Target, an MmcQ/YjbR family DNA-binding protein from an Alphaproteobacteria bacterium (possibly one domain of it): MPSPADVRKIALALDGTTEVEHWGRPAFRTKKRIFAVIRPDGLYLHLPPERKEFLFKAAPQTFVKFMWGKTAEVIVQLGRISARELTALIREAWKSAAPSPKPPKKRVSSARNRRAPG
Starting binder, a nanobody: QVQLQESGGGLVQAGGSLRLSCAASGTGFSIIIMGWYRQAPGKERELVAGIFGRTNPFYADSVKGRFTISRDNAKNTVYLQMNSLKPEDTAVYYCAVLVVLEGPGPDLKTYWGQGTQVTVSS

Structure prediction before any mutation:
Amino acid sequence: MPSPADVRKIALALDGTTEVEHWGRPAFRTKKRIFAVIRPDGLYLHLPPERKEFLFKAAPQTFVKFMWGKTAEVIVQLGRISARELTALIREAWKSAAPSPKPPKKRVSSARNRRAPG
Amino acid sequence: QVQLQESGGGLVQAGGSLRLSCAASGTGFSIIIMGWYRQAPGKERELVAGIFGRTNPFYADSVKGRFTISRDNAKNTVYLQMNSLKPEDTAVYYCAVLVVLEGPGPDLKTYWGQGTQVTVSS
Repeated sequence: MPSPADVRKIALALDGTTEVEHWGRPAFRTKKRIFAVIRPDGLYLHLPPERKEFLFKAAPQTFVKFMWGKTAEVIVQLGRISARELTALIREAWKSAAPSPKPPKKRVSSARNRRAPG
Repeated sequence: QVQLQESGGGLVQAGGSLRLSCAASGTGFSIIIMGWYRQAPGKERELVAGIFGRTNPFYADSVKGRFTISRDNAKNTVYLQMNSLKPEDTAVYYCAVLVVLEGPGPDLKTYWGQGTQVTVSS
């Protein structure tokens, strides 16, 4: 059964991920954003809007709706998902926070389709 | 990969019924959620009904009591029984399936059907 320790293990294995404190709670982020927060009421994941709607409407006992102002966010109930489902959910949140392909920084501002040297 | 086969749309008089079906085939995935979206001309796509495991199905308020979603897990098929159809139900209906893909990095992916037209005449 998935646990907060499993969340930490999965998240920290993802490229570019570090653990930080977010309002007194363990959180996982890339340089772009926090994508997961371990909360007393479950696991917050930063997911695309269409994904959130599908999850909390179709499976509200597992994917609990949490209102942040006018924005609906998803709190995942770890006891109601498999480890494989948890891994896939965390990976999707991480992908939204992973660096997208960026234009080359200051190398050539006028060039198109260039990538930063890897 | 997942392939979806939709059927059951068409033209019907107001008050009539239609039954949509969507069969998911292929290998290398586990289904999490099956559902139906619809999109009328000039409107945003909306989730009409959805089903996850053994939980109670979701229905949009506009279709509650008239539409019934059901799932045959052995066939990976979802059905939408649409009764007491109204002209405002006219839309393209899309099957949507959320899966976990098998593989070294299990990924979530949503597959969409090509859509089936439902037209309800007054």

Residues are numbered sequentially along each chain, so the nanobody numbers follow no antibody scheme. Complexes and binding outcomes alike are computed, read from modelled structures and how favorable their interfaces look; nothing here was measured.

The site is mostly helical, with a greasy patch around the target's Phe54, Leu55 and Ala58, and another at Ala88 and Leu89. Charge surrounds both: Arg51, Lys57, Arg84, Arg91 and Lys95 are basic, while Glu50, Glu85 and Glu92 are acidic. In the starting model, the binder's Ile33, Tyr37, Leu47 and Leu98 cover the first patch. Its long CDR3 loop covers the second with Leu108, and Asp107 forms salt bridges with Arg91 and Lys95.

Each trial mutates the parent sequence, meaning the best design so far.

Trial 1: F58Y, G105P, K109E

In the binder's CDR2, Phe58 packs against the target's Lys57 and Ala58. In CDR3, Gly105 only grazes Arg91, and Lys109 only grazes Arg51. Does changing all three make this a better binder?

Prediction: Yes, it does, and the three mutations carry forward together. Tyr58 keeps Lys57 but loses Ala58, Pro105 now packs against Arg91, and Glu109 still only grazes Arg51. The added bulk at 105 may help, though the three effects can't be separated.

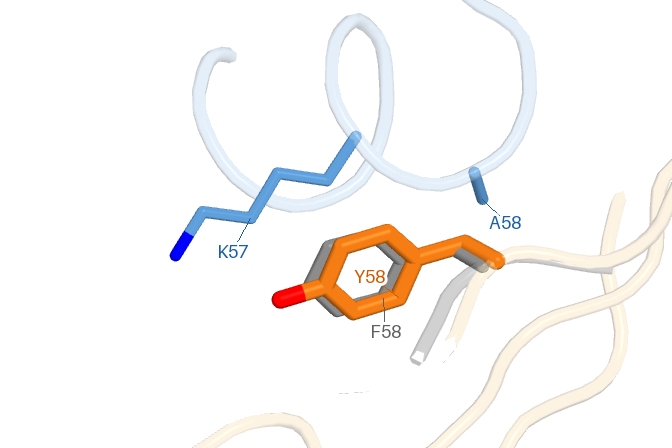
F58Y beside the target's Lys57 and Ala58, with the old side chain in gray, the new one in orange and the target's residues in blue. In every panel, a dashed line is a polar contact in that particular model; the text follows the consensus of the predictions, so the two can differ.

Trial 2: D107Y, L108D

The binder's Asp107 holds salt bridges to the target's Arg91 and Lys95. Next to it, Leu108 packs against Arg51, Ala88, Leu89 and Glu92. Give a verdict on the double mutant: tighter, looser, or same binding?

Prediction: Looser, by a wide margin, so the parent sequence stays. The model finds no dependable pose, leaving no new contacts to read. A likely reason is that tyrosine lacks the negative charge that pairs with Arg91 and Lys95, while aspartate puts charge where a greasy side chain sat.

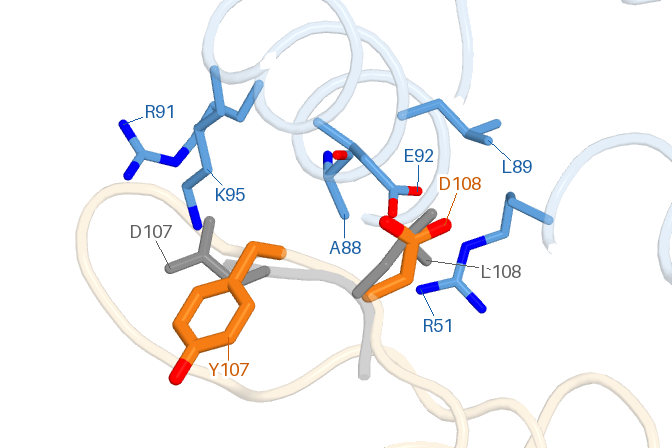
D107Y and L108D laid onto the earlier design's pose, near the target's Arg51, Ala88, Leu89, Arg91, Glu92 and Lys95.

Trial 3: A96W, D107H

The binder's Ala96 is a small residue packed against the target's Phe54, and Asp107 is again the salt-bridge residue. Is the A96W, D107H variant going to bind the target worse?

Prediction: Yes, much worse, and neither mutation is kept. Again no reliable pose emerges. Histidine can't supply aspartate's negative charge, and tryptophan is far bulkier than alanine; either could be at fault.

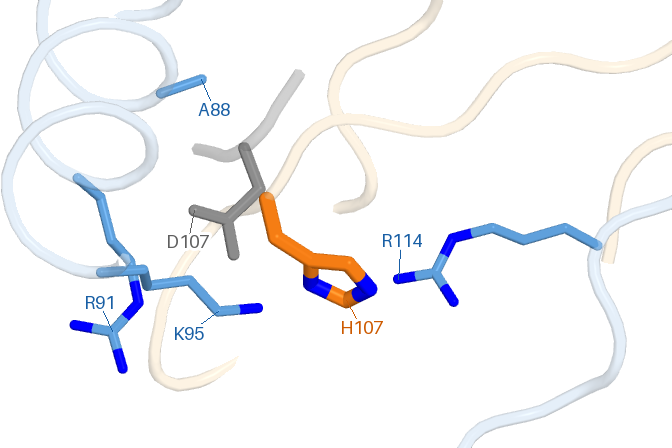
D107H near the target's Ala88, Arg91, Lys95 and Arg114.

Trial 4: I32K, P105A

In CDR1, the binder's Ile32 packs against the target's Glu85. Pro105, gained in the first trial, packs against Arg91. Would this pair of mutations hurt how the binder sticks to the target?

Prediction: Yes, it's predicted to hurt badly, and the parent sequence stands. The binder settles in a different place, with Lys32 against Trp68 and Ala105 making no lasting contact. Lysine could in principle pair with Glu85, so the contacts don't explain why the original pose is lost.

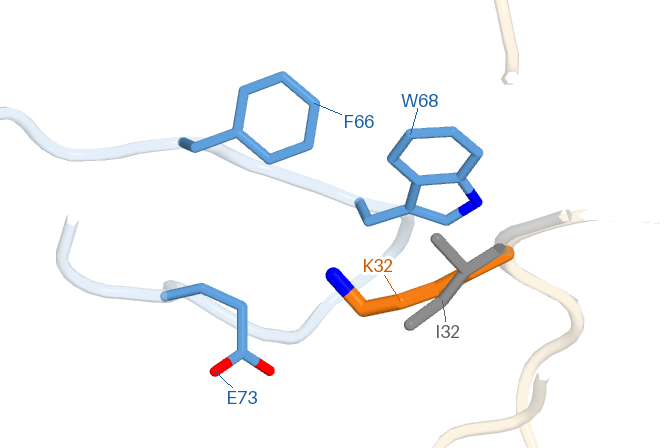
I32K, with the old binder laid onto the new pose, near the target's Phe66, Trp68 and Glu73.

Trial 5: I32L, P106I

Ile32 still rests on the target's Glu85, while the binder's Pro106 packs against Arg84 and Thr87. True or false: the I32L, P106I variant binds the target less tightly than the parent sequence does.

Prediction: False; it binds more tightly, and both mutations are carried forward. Leu32 keeps Glu85, and Ile106 adds Ala88 to Arg84 and Thr87. Elsewhere, the binder's Arg45, Tyr94 and Tyr111 pick up contacts with the target's tail, at Arg114 and Pro117. Ile106's extra greasy contact may contribute, but the pair was tested together.

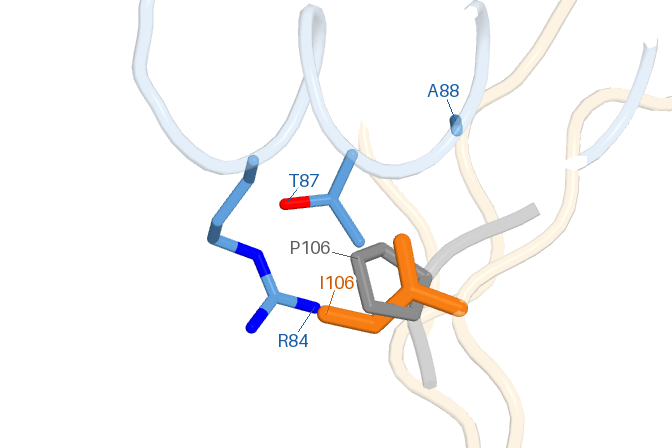
P106I near the target's Arg84, Thr87 and Ala88.

Trial 6: E102R, I106P

The binder's Glu102 only grazes the target's Arg84. Ile106 covers Arg84, Thr87 and Ala88, and here it returns to proline. After E102R and I106P, does the binder bind the target more or less avidly?

Prediction: Apparently neither; binding looks about unchanged, and the parent sequence is retained. Arg102 packs against Arg84 despite their matching charges. Pro106 loses Ala88 but gains a backbone hydrogen bond to Arg91, and some tail contacts disappear. These gains and losses may roughly cancel.

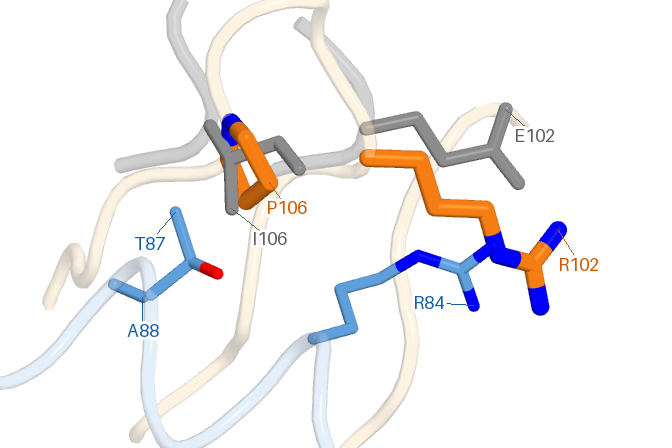
E102R and I106P near the target's Arg84, Thr87 and Ala88.

Trial 7: L32W, Y111W

The binder's Leu32 packs against the target's Glu85, and Tyr111 packs against Arg114 in the tail. Does swapping both for tryptophan make this a better binder?

Prediction: No, a far worse one, so both are dropped. Trp32 actually gains contacts, reaching Phe63, Ile81, Glu85 and Leu89, with a hydrogen bond to Glu85. But the pose shifts, Ile33 loses Leu55 and Ala58, and Trp111 touches nothing steadily. Tryptophan's size may force that shift, at the expense of the greasy core.

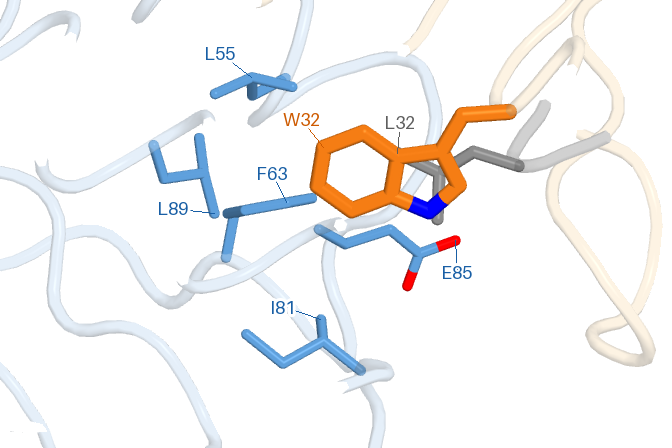
L32W near the target's Leu55, Phe63, Ile81, Glu85 and Leu89.

Trial 8: Y58F, D107P

The binder's Tyr58 packs against the target's Lys57, and Asp107 bridges to Arg91 and Lys95. Give a verdict on Y58F with D107P: tighter, looser, or same?

Prediction: Looser, and heavily so; the parent sequence is unchanged. No trustworthy pose appears. Proline has no charge to offer Arg91 and Lys95, which may matter most here, though Y58F was changed alongside it.

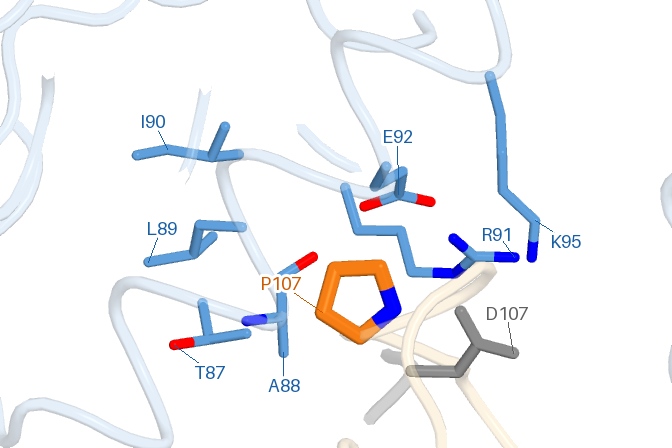
D107P laid onto the earlier design's pose, near the target's Thr87, Ala88, Leu89, Ile90, Arg91, Glu92 and Lys95.

Trial 9: Y58L, I106L

Tyr58 sits on the target's Lys57, and the binder's Ile106 sits on Arg84, Thr87 and Ala88. Is the variant with leucine at both positions going to bind worse?

Prediction: Yes, far worse, and neither leucine is adopted. Leu106 keeps all three of isoleucine's contacts, but Leu58 trades Lys57 for Pro60. The pose shifts, costing Ile33 its contact with Leu55 and Leu47 its contact with Phe54. Losing the aromatic ring at 58 is one possible cause.

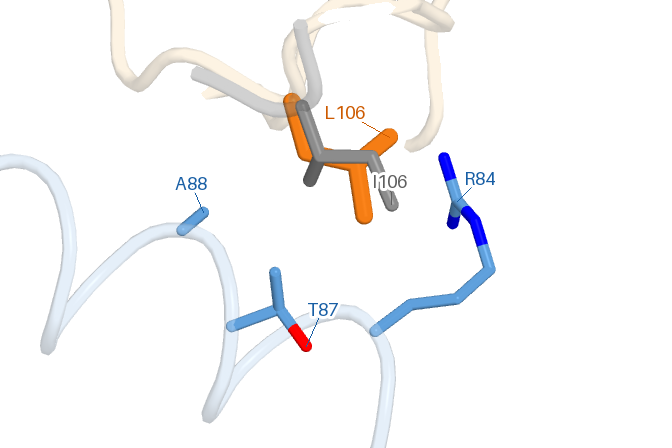
I106L near the target's Arg84, Thr87 and Ala88.

Trial 10: L108P, T110R, Y111T

The binder's Leu108 packs against the target's Arg51, Ala88, Leu89 and Glu92. Thr110 hydrogen-bonds to Arg51, and Tyr111 rests on Arg114. Would changing all three hurt how this binder sticks to the target?

Prediction: Yes, it's predicted to hurt severely, and none is kept. Pro108 and Arg110 make no steady contact, and Thr111 only grazes Arg51. The pose shifts as well. Arginine at 110 would share Arg51's positive charge, a plausible part of the problem.

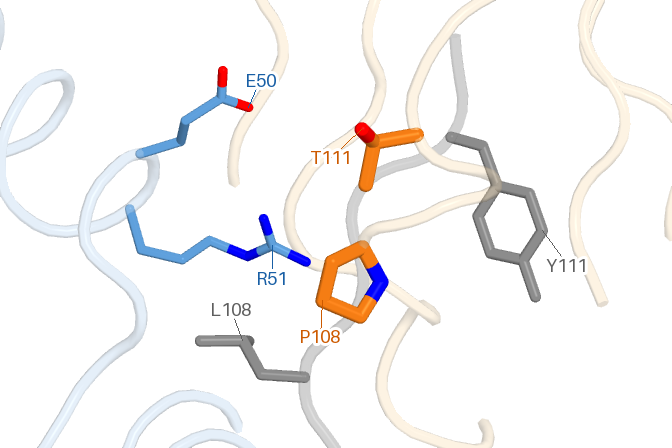
L108P and Y111T, with the old binder laid onto the new pose, near the target's Glu50 and Arg51.

Trial 11: F52Y, I106K, Y111R

In CDR2, the binder's Phe52 packs against the target's Ala59, Thr62 and Phe63. Ile106 covers Arg84, Thr87 and Ala88, and Tyr111 touches Arg114. True or false: this triple mutant binds less tightly than the parent sequence.

Prediction: True, it binds less tightly, and the parent sequence holds. Tyr52 loses Phe63 but gains a hydrogen bond to the backbone of Arg80. Lys106 merely grazes Arg84, Ala88 and Arg91, and Arg111 finds no steady partner. Lysine's positive charge beside two arginines probably repels.

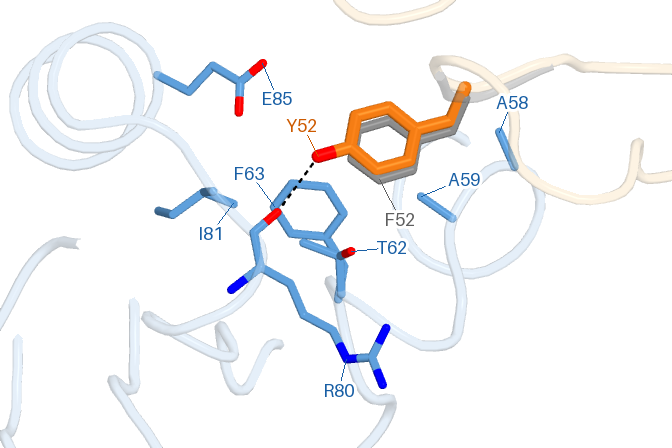
F52Y near the target's Ala58, Ala59, Thr62, Phe63, Arg80, Ile81 and Glu85.

Trial 12: F52E, Y58D, P105E

Phe52 packs against the target's Ala59, Thr62 and Phe63, Tyr58 against Lys57, and Pro105 against Arg91. All three become acids. After that, does the binder bind more or less avidly?

Prediction: Less avidly, it seems, and by a large margin, so the acids are discarded. The binder moves to a different pose, where Glu52 pairs with the target's Arg39, Glu105 pairs with Arg33, and Asp58 brushes Trp23. The new charges may favor other basic parts of the target over the intended site.

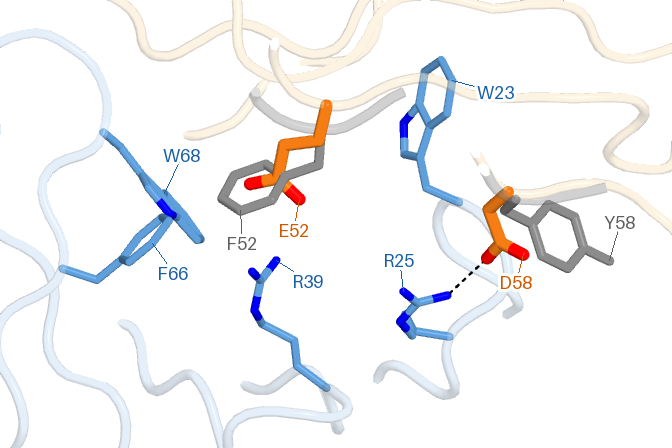
F52E and Y58D, with the old binder laid onto the new pose, near the target's Trp23, Arg25, Arg39, Phe66 and Trp68.

Trial 13: F52R, E102L

Phe52 again starts on the target's Ala59, Thr62 and Phe63, and Glu102 only grazes Arg84. Does this pair make a better binder?

Prediction: Yes, it does, and both mutations join the parent sequence. Arg52 keeps Ala59, hydrogen-bonds to the backbone of Arg80 and forms a salt bridge with Glu85. Leu102 still only grazes Arg84. Leu32 gains Phe63, while tail contacts from Tyr111 and Trp112 are lost. The opposite charges of Arg52 and Glu85 are a likely help, though E102L isn't ruled out.

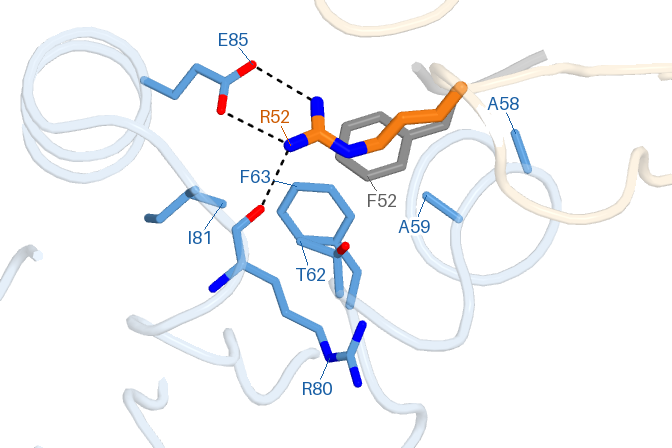
F52R near the target's Ala58, Ala59, Thr62, Phe63, Arg80, Ile81 and Glu85.

Trial 14: L32P, L98T

The binder's Leu32 now packs against the target's Phe63 and Glu85, and Leu98 against Arg51 and Phe54. Give a verdict on L32P with L98T: tighter, looser, or same?

Prediction: Looser, by a lot, and the parent sequence remains. Pro32 loses Phe63, and Thr98 only grazes its old partners. Ile33 and Ala96 also lose greasy contacts. Threonine is smaller and more polar than leucine, which probably weakens the grip on Phe54.

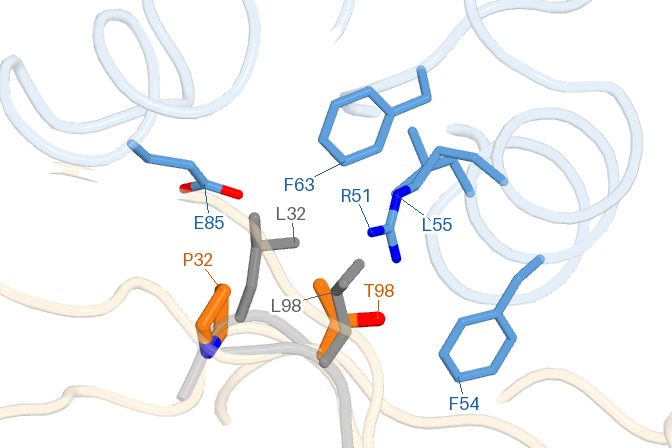
L32P and L98T near the target's Arg51, Phe54, Leu55, Phe63 and Glu85.

Trial 15: T55S, L108E

The binder's Thr55 only grazes the target's Ala58 and Gln61, while Leu108 packs against Arg51, Ala88 and Glu92. Is the T55S, L108E variant going to bind worse?

Prediction: Yes, much worse, and neither change is kept. The model offers no dependable pose. Glutamate gives up leucine's greasy surface and carries the same charge as nearby Glu92, a probable handicap.

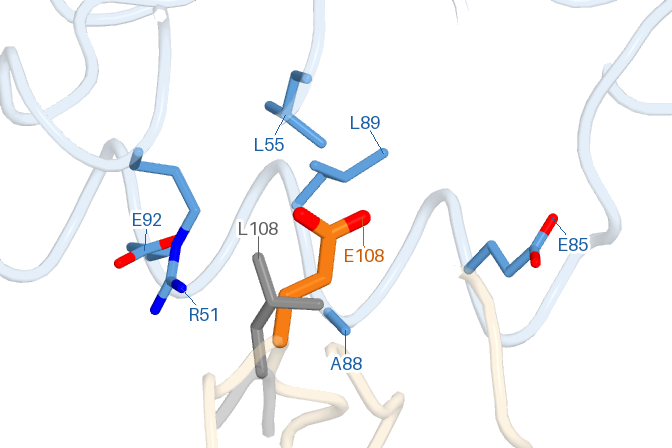
L108E laid onto the earlier design's pose, near the target's Arg51, Leu55, Glu85, Ala88, Leu89 and Glu92.

Trial 16: L98Q, I106N

Leu98 packs against the target's Arg51 and Phe54, and Ile106 against Arg84, Thr87 and Ala88. Would polar amides at both positions hurt the binder's hold?

Prediction: Yes, badly, and the parent sequence stays. Gln98 keeps both contacts and adds a hydrogen bond to Arg51, but Asn106 merely grazes its old partners. The loss of greasy surface probably outweighs the new hydrogen bond.

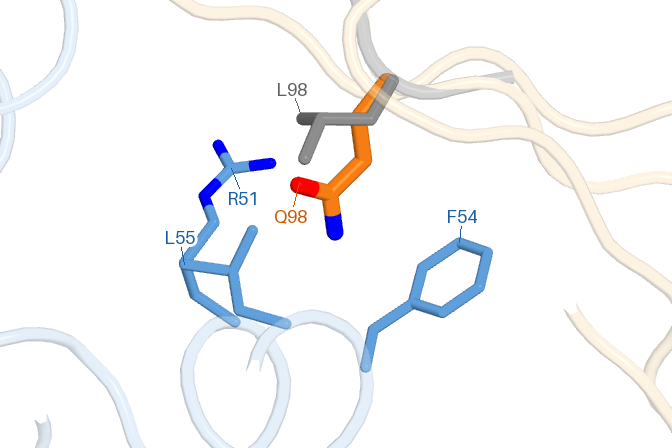
L98Q near the target's Arg51, Phe54 and Leu55.

Trial 17: M34A, Y58W, L98Y

The binder's Met34 only grazes the target's Phe54. Tyr58 packs against Lys57, and Leu98 against Arg51 and Phe54. True or false: this variant binds less tightly than the parent sequence.

Prediction: True, it binds less tightly, and the mutations are set aside. Yet Trp58 keeps Lys57, and Tyr98 adds Leu55 and a hydrogen bond to the backbone of Glu50. Ala34 still only grazes the target. The contacts don't explain the loss.

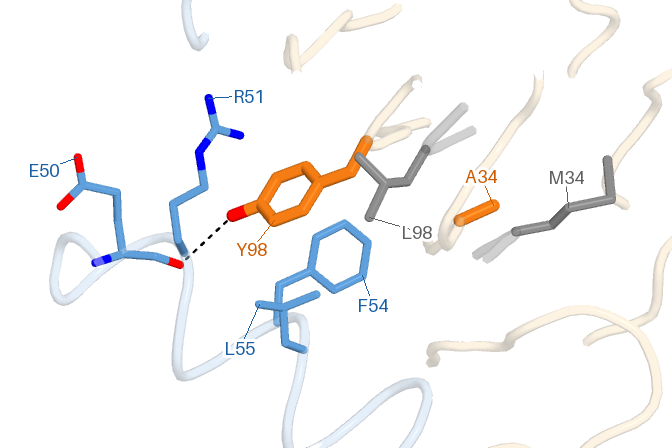
M34A and L98Y near the target's Glu50, Arg51, Phe54 and Leu55.

Trial 18: L32G, P105G

Leu32 packs against the target's Phe63 and Glu85, and Pro105 against Arg91. After both become glycine, does the binder bind more or less avidly?

Prediction: Less avidly, it seems, and far less; neither glycine is kept. Gly32 only grazes Glu85, while Gly105 makes a backbone hydrogen bond to Arg91. Ala96 loses Phe54 and Ile106 loses Arg84. With no side chains to pack, the glycines likely leave the interface thinner.

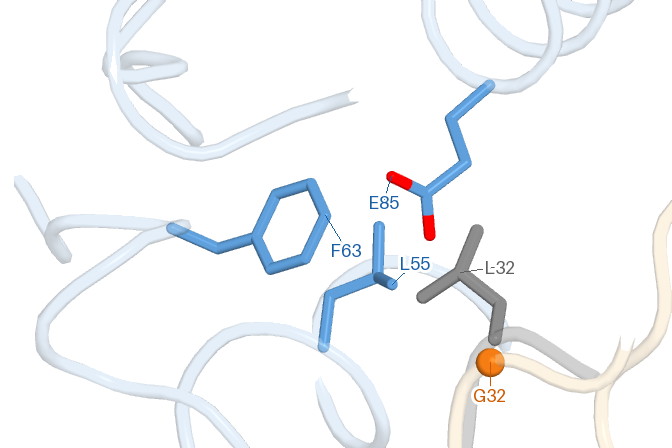
L32G near the target's Leu55, Phe63 and Glu85.

Trial 19: L98D, Y111N

Leu98 packs against the target's Arg51 and Phe54, while Tyr111 no longer has a steady contact. Does this pair make a better binder?

Prediction: No, a far worse one, and the parent sequence stands. No reliable pose forms. Placing a charged aspartate against greasy Phe54 is a likely reason.

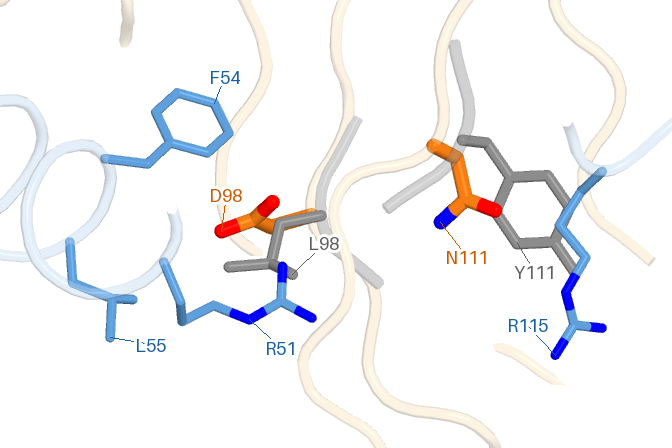
L98D and Y111N laid onto the earlier design's pose, near the target's Arg51, Phe54, Leu55 and Arg115.

The best design

The overall best is the parent sequence from trial 13, carrying I32L, F52R, F58Y, E102L, G105P, P106I and K109E. It is predicted to bind far better than the starting nanobody, through a confidently modelled interface.

Final binder: QVQLQESGGGLVQAGGSLRLSCAASGTGFSILIMGWYRQAPGKERELVAGIRGRTNPYYADSVKGRFTISRDNAKNTVYLQMNSLKPEDTAVYYCAVLVVLLGPPIDLETYWGQGTQVTVSS

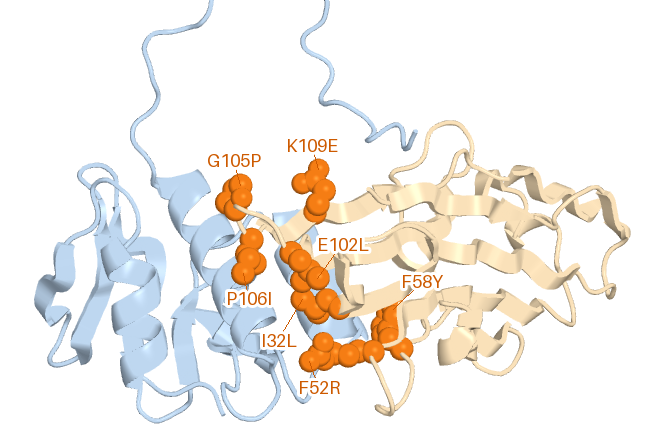
The whole final complex, with the target in pale blue, the binder in pale orange, and the side chains that differ from the start as orange spheres.

What this target wants from a binder

The predictions favor a greasy center with well-placed charges around it. Every trial combined mutations, so these lessons are leanings, not proofs.

At 98, leucine suits the target's Phe54: threonine, glutamine and aspartate all came with large predicted losses, and tyrosine with a milder one. At 108, leucine suits Ala88; proline and both acids appeared only in much weaker variants. Position 32 favors a mid-sized greasy residue, since lysine, tryptophan, proline and glycine all accompanied large losses. Position 106 favors isoleucine, though proline came out about level; lysine and asparagine did poorly, and so did leucine despite keeping the contacts.

At 107, keep aspartate for Arg91 and Lys95, because tyrosine, histidine and proline all sat in failing variants. At 52, arginine looks best, facing Glu85, while glutamate went with a displaced pose. Tyrosine is the safest choice at 58, and proline at 105.

Avoid polar or acidic replacements in the greasy center, and be wary of new positive charge near Arg51, Arg84 and Arg91. Above all, don't count contacts alone: several variants gained some and were still predicted to bind worse.